The target is a bacterial SET domain-containing protein, possibly a single domain of a longer chain. Every structure and outcome described here is computed, and none of the effects on binding comes from an experiment.

Target sequence: MASSNLYDIRIKKTEAGLGLVSFSFIKKGKTIIEYVGHRVSTKNDLRNRYIFNVNKRIDIDGSPRWNKARYINHSCRPNCEALERRGRIFIVSKRSIQSGEELLFNYGKEYFDEYIKTSGCCCEKCN

Starting minibinder: QEVVPVDQMSAMEQIVEFVENLRRLLKRGKISEAEKQRLQTAFHSARKNGDYKEAKRLHRIVQAAANQ

The site takes in the target's strand and loop around A16 and L18, loops bearing R49, Y50 and N73, and helical residues including Y111, Y115 and S119. The binder meets it with an opening loop and three helices. Each variant is made from the incumbent, the best design so far, and compared with it.

What happens when the binder takes A11L and E17D in helix 1, with Q40N in helix 2? The combination is predicted to be harmful, and the starting design stays. L11 keeps alanine's backbone hydrogen bonds to target L18 and N73 and adds contact with A16, while D17 gains a salt bridge to target R49. N40, like the glutamine before it, only grazes the target. Binder M12 and I15 lose packing against target Y50 and I116, but no single mutation can be blamed.

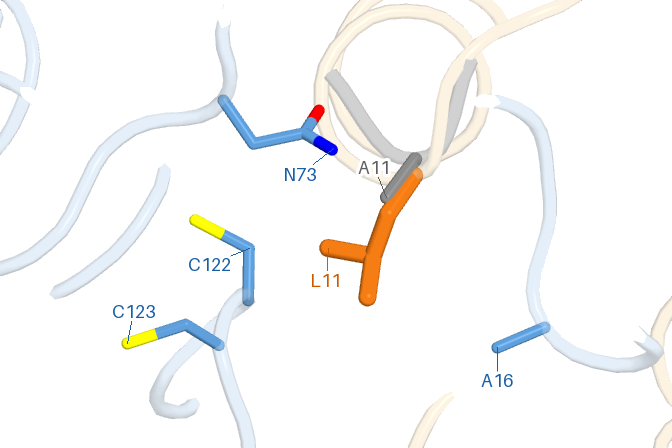
Binder mutation A11L near target A16 and N73, with the old side chain gray, the new one orange and target residues blue. Here and below, any dashes link polar atoms that lie close in one sampled model; the description keeps to bonds found in a majority of the models.

How does H44N, in the binder's helix 2, fare alone? It is favored by the calculation and becomes the incumbent. Histidine made a hydrogen bond to the backbone of target Y115, whereas asparagine rests against S119. The smaller side chain may let the binder settle differently, since its A11 and M12 also gain contacts.

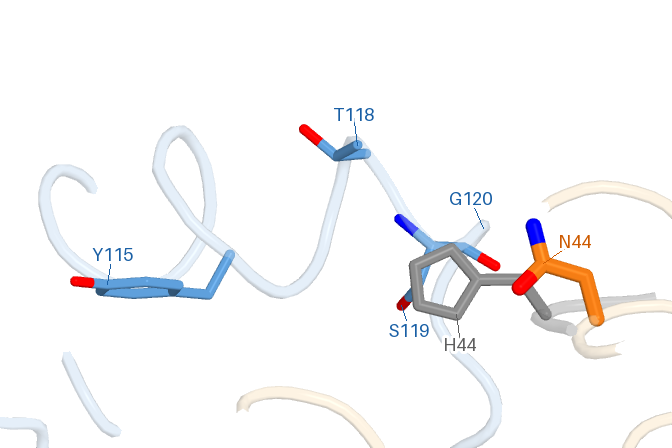
Binder mutation H44N beside target Y115, T118 and S119.

What of D7E in the binder's opening loop, together with A11P and Q40L? The predicted effect is strongly negative, and the variant is dropped. No reliable bound arrangement emerges. D7 and Q40 were peripheral, but A11 bonded through its backbone to target L18 and N73. Proline lacks an amide hydrogen and restricts the backbone, making it a plausible, unproven culprit.

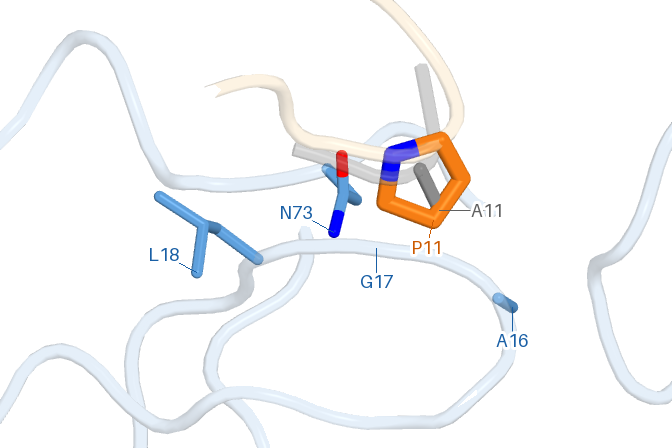
Binder mutation A11P near target L18 and N73.

How does the binder respond to Q8E in the loop and M12L in helix 1? This pair scores above the incumbent, and both mutations carry forward. At position 8, a hydrogen bond to target R65 becomes a salt bridge. L12 retains methionine's contacts with target N73, H74, Y107 and I116 and adds Y111. A branched hydrophobic side chain seems suited to this aromatic pocket, though either mutation could supply the gain.

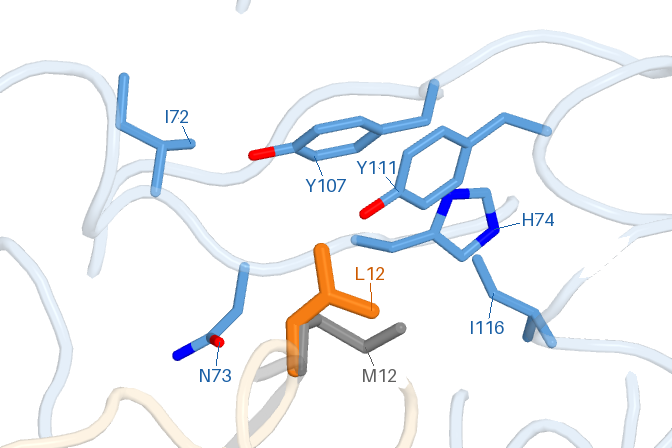
Binder mutation M12L among target H74, Y107, Y111 and I116.

Suppose the binder takes E8P in the loop, with Q40L and N44Q in helix 2? The set is predicted to be severely damaging and is discarded. Previously, E8 paired with target R65, Q40 lay against T118, and N44 bonded to the backbone of T118 and S119. The variant has no dependable pose, so which of these matters cannot be read from it.

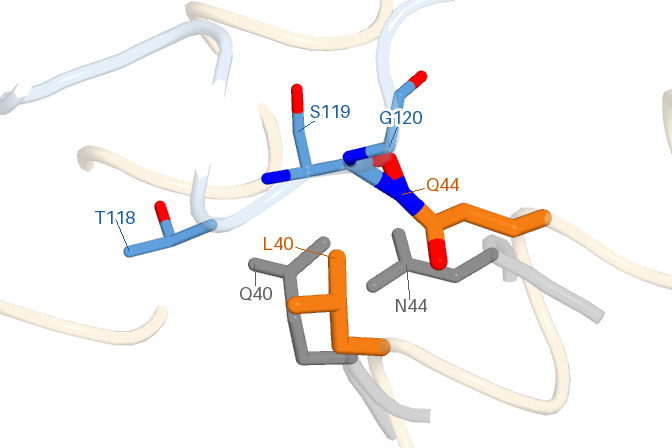
Binder mutations N44Q and Q40L beside target T118 and S119.

What comes of shortening two side chains in the binder's helix 1, through E13D and I15V? The change is predicted to be harmless, with no clear gain, so the incumbent stands. D13 keeps glutamate's hydrogen bond to target Y50 and salt bridge to R70, and also pairs with R49. V15 touches target S119 as isoleucine did. Preserved chemistry probably explains the similar result.

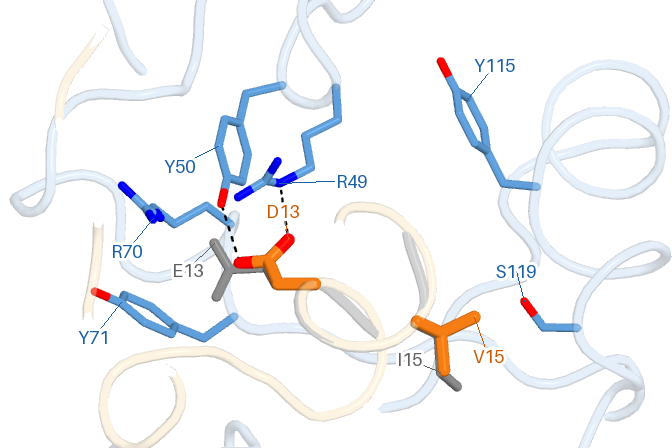
Binder mutations E13D and I15V with target R49, Y50, R70 and S119.

Where do the binder mutations A11G and E20L in helix 1, plus N44H, lead? They are disfavored by the calculation and left behind. G11 keeps the backbone bonds but loses alanine's contact with target A16. L20 still lies against target Y115 but gives up glutamate's hydrogen bond to it and the salt bridge to R49. H44 loses asparagine's backbone bonds to target T118 and S119. Any of these losses could contribute.

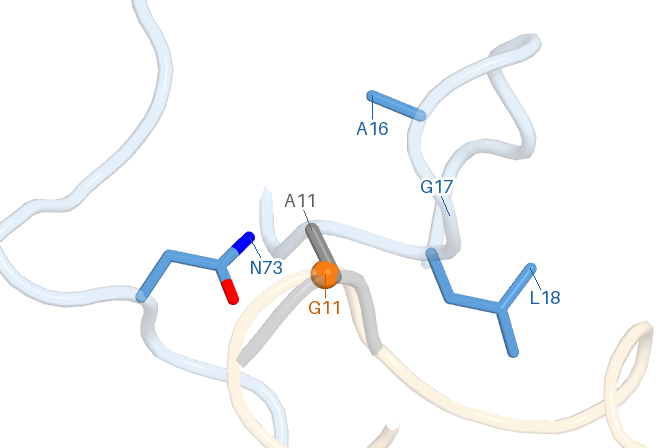
Binder mutation A11G near target A16, L18 and N73.

What about S10W in the binder's loop and K56T in helix 3? This variant scores far below the incumbent and is rejected, with no trustworthy placement on the target. S10 sat against target L18 and Y71, while K56 only brushed E15. Tryptophan may be too bulky for serine's space, though it is not tested alone.

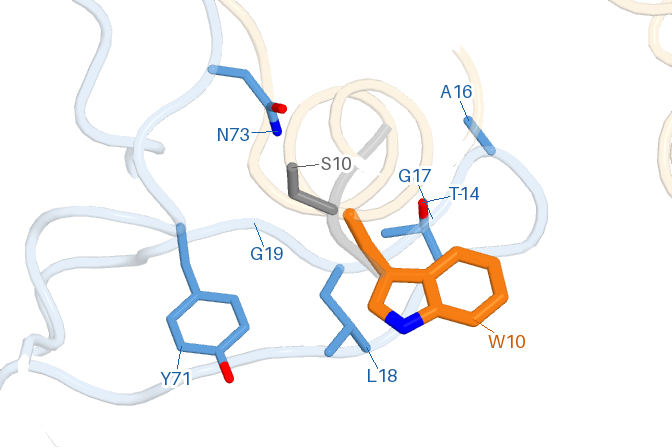
Binder mutation S10W, laid onto the earlier design's pose, near target L18 and Y71.

How do E17D and N44H perform together in the binder? They are predicted to be tolerated, leaving the incumbent in place. D17 preserves glutamate's packing and salt bridge with target R49. H44 loses asparagine's bond to the backbone of target T118 but keeps the one to S119 and reaches G120. Binder Q40 now bonds to the T118 backbone, perhaps compensating.

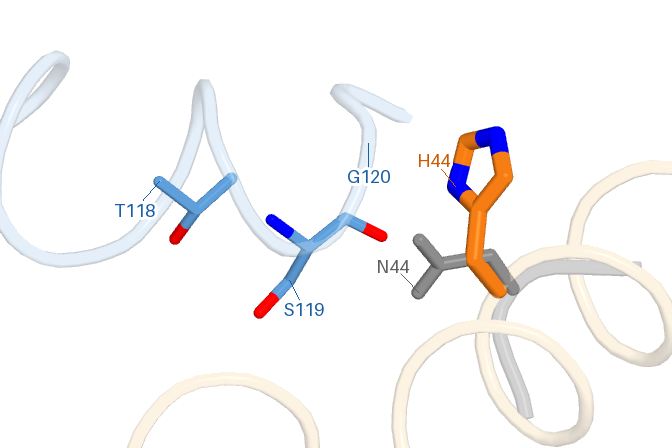
Binder mutation N44H beside target T118, S119 and G120.

What follows from E17S in the binder's helix 1 and R47W in helix 2? The pair is predicted to be very harmful and is not kept. Serine gives up the salt bridge to target R49 and hardly reaches it. Binder R47 had a hydrogen bond to the backbone of target A16, whereas tryptophan simply leans on A16 and C122. The added packing apparently does not replace the lost polar interactions.

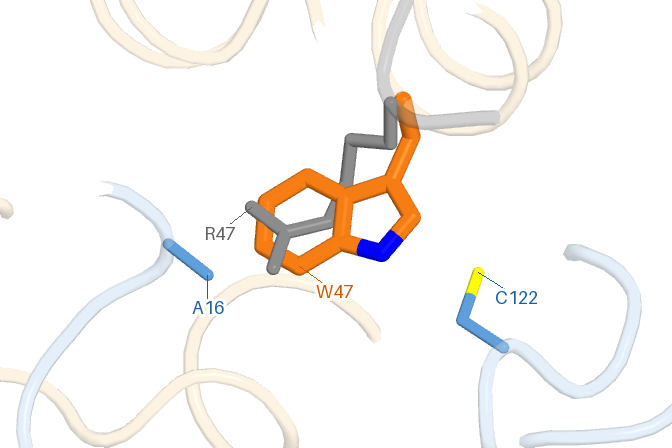
Binder mutation R47W near target A16 and C122.

What if the binder carries D7L in the loop, Q14Y in helix 1 and K48R in helix 2? The calculation strongly disfavors this variant, which is set aside, and finds no convincing complex. D7 only skimmed target K13 and L18, Q14 skimmed A16 and G17, and K48 had no persistent partner. Such faint contacts do not explain the result.

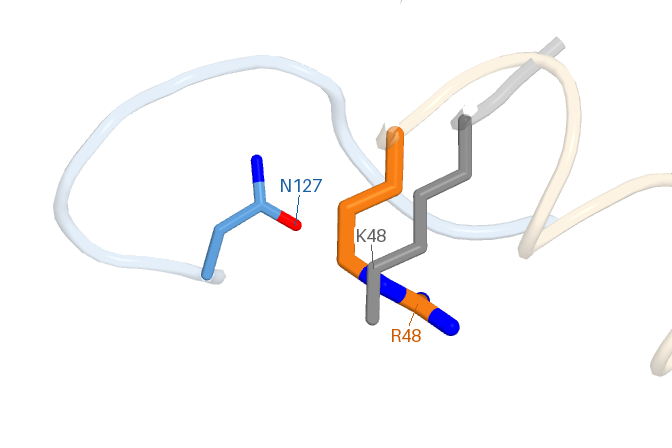
Binder mutation K48R near target N127.

How does the binder do with E13A and E20L in helix 1, alongside K48R? The combination is predicted to be advantageous and becomes the new incumbent. A13 gives up glutamate's bonds to target Y50 and R70 and nestles against R49 and Y50. L20 trades its predecessor's polar bonds for packing on target R47, N48 and Y115. Binder R48, like lysine, has no lasting contact.

Binder V4 and M9 now also reach target R49, suggesting that this arginine can serve as a packing surface as well as a charge. E20L also appeared in a rejected variant, so its companions evidently matter, and no mutation earns sole credit.

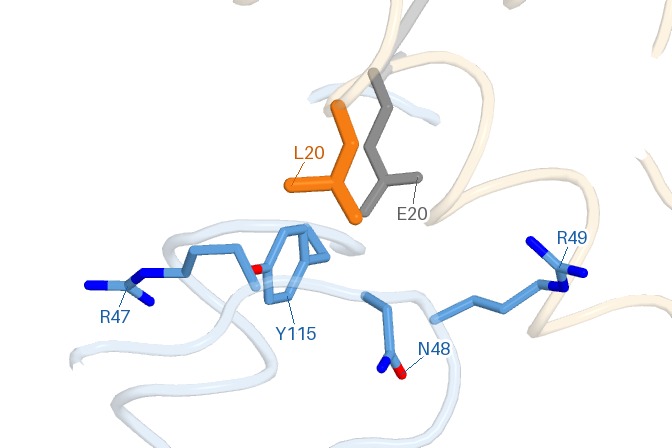
Binder mutation E20L among target R47, N48, R49 and Y115.

What is the effect of E8Q in the binder's loop with L20A in helix 1? The predicted effect is negative, so neither is adopted. E8 only grazed the target in this incumbent, and Q8 gains a hydrogen bond to target R65. Alanine, however, loses leucine's contact with target R47 and N48 and scarcely meets Y115, making position 20 the likelier cause.

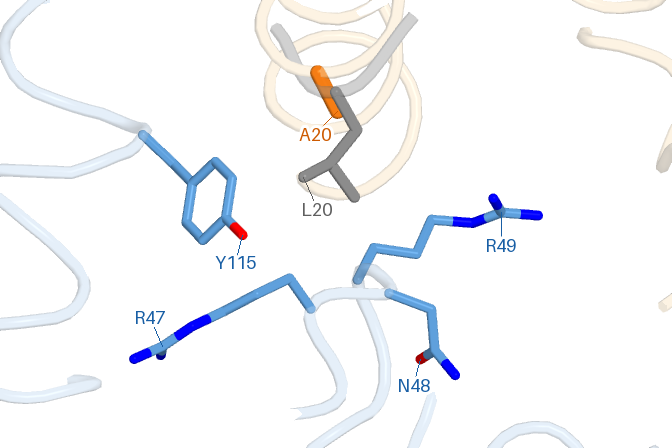
Binder mutation L20A near target R47, N48 and Y115.

And what does the binder mutation L20G do by itself? It scores below the incumbent, so leucine stays. Glycine has no stable contact with the target, and binder V4, M9 and A13 lose their packing on target R49. This supports a role for leucine's bulk, although glycine may also loosen the helix.

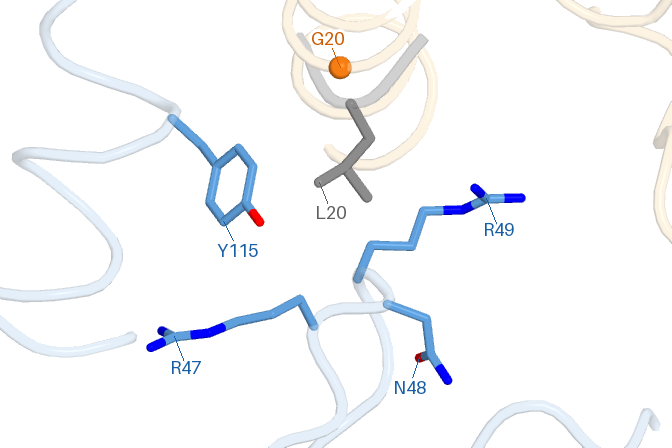
Binder mutation L20G near target R47, N48, R49 and Y115.

What does A13W bring to the binder's helix 1? It is predicted to be highly damaging, and alanine is retained. Tryptophan still touches target R49 and Y50 and adds a hydrogen bond to the backbone of R70. Yet binder V4, M9 and V16 all lose R49. Since alanine, aspartate and glutamate are accommodated here, the large ring probably crowds its surroundings.

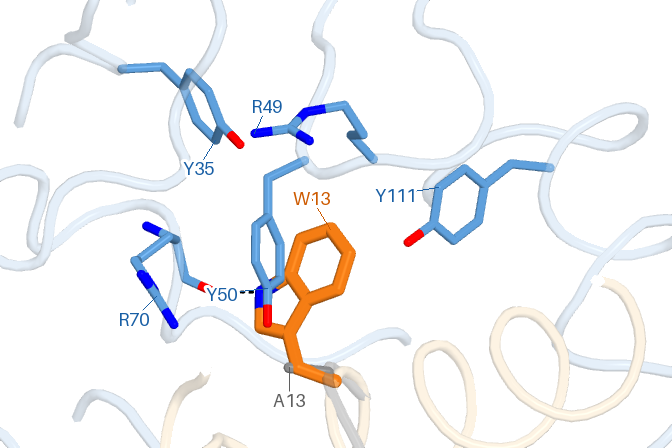
Binder mutation A13W near target R49, Y50 and R70.

How does R47W fare as the binder's only mutation? It is predicted to be harmful and is not carried forward. Again, a hydrogen bond to the backbone of target A16 gives way to packing. Binder Q14 picks up a bond to that backbone, apparently without making up for the long, flexible arginine.

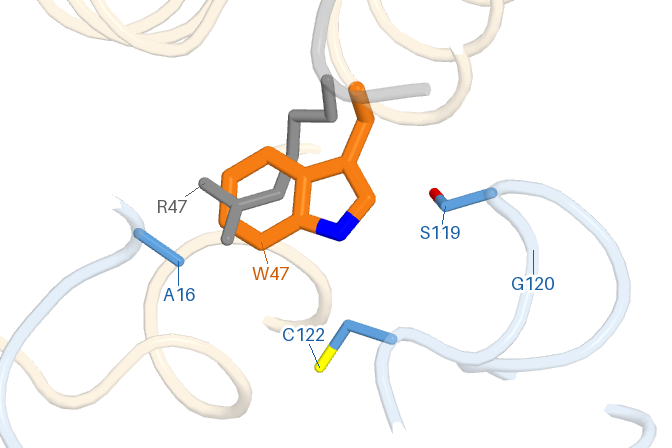
Binder mutation R47W near target A16, S119 and C122.

What results from pairing D7E with N44H in the binder? The variant scores about level with the incumbent, which remains. Position 7 stays marginal, brushing target L18. H44 exchanges asparagine's hydrogen bonds to target T118 and S119 for packing on S119 and G120. Asparagine's earlier advantage therefore seems to depend on the surrounding design.

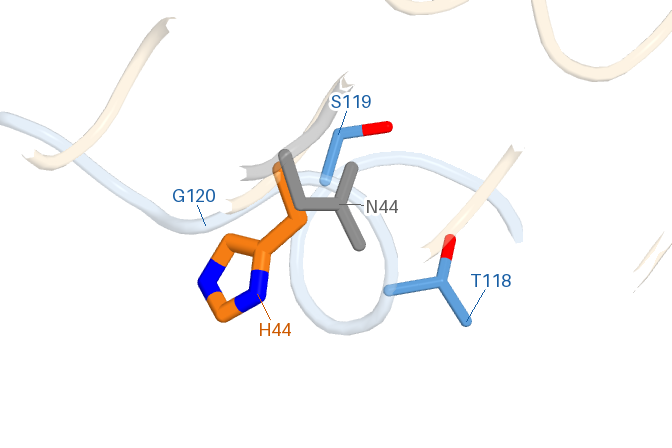
Binder mutation N44H beside target T118, S119 and G120.

The best design overall carries Q8E, M12L, E13A, E20L, H44N and K48R. It scores far above the starting design, and its interface is predicted with confidence.

Final sequence: QEVVPVDEMSALAQIVEFVLNLRRLLKRGKISEAEKQRLQTAFNSARRNGDYKEAKRLHRIVQAAANQ

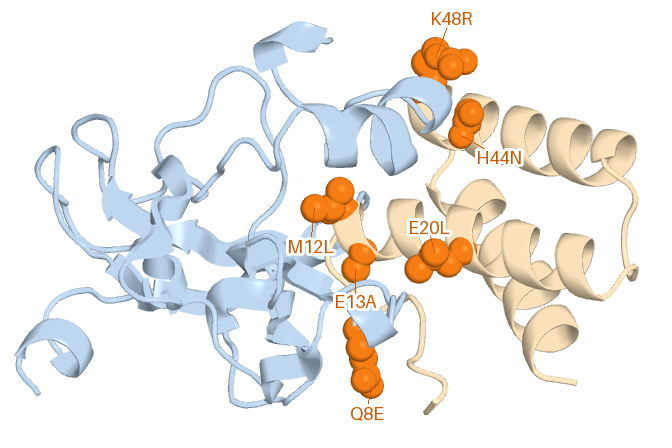
The final complex, with the target pale blue, the binder pale orange and side chains that differ from the start as orange spheres.

What, then, does this target want? The predictions favor a binder whose backbone at M9, A11 and L12 bonds to target L18 and N73. Helix 1 supplies a hydrophobic face, with L12 among target H74, Y107, Y111 and I116, V16 and V19 against Y115, and L20 spanning R47, N48 and Y115. A modest side chain at binder position 13 fits beside target R49 and Y50.

Around this face, the models favor an acid at binder position 17 for target R49, and retain binder R23 paired with target E114. Binder R47 bonds to the backbone of target A16, and asparagine at binder position 44, or histidine in some settings, suits target S119.

The calculations argue against tryptophan at binder positions 13 and 47 and against shrinking L20. Proline at 8 or 11, tryptophan at 10 and leucine at 40 also warrant caution, though they appear only alongside other mutations.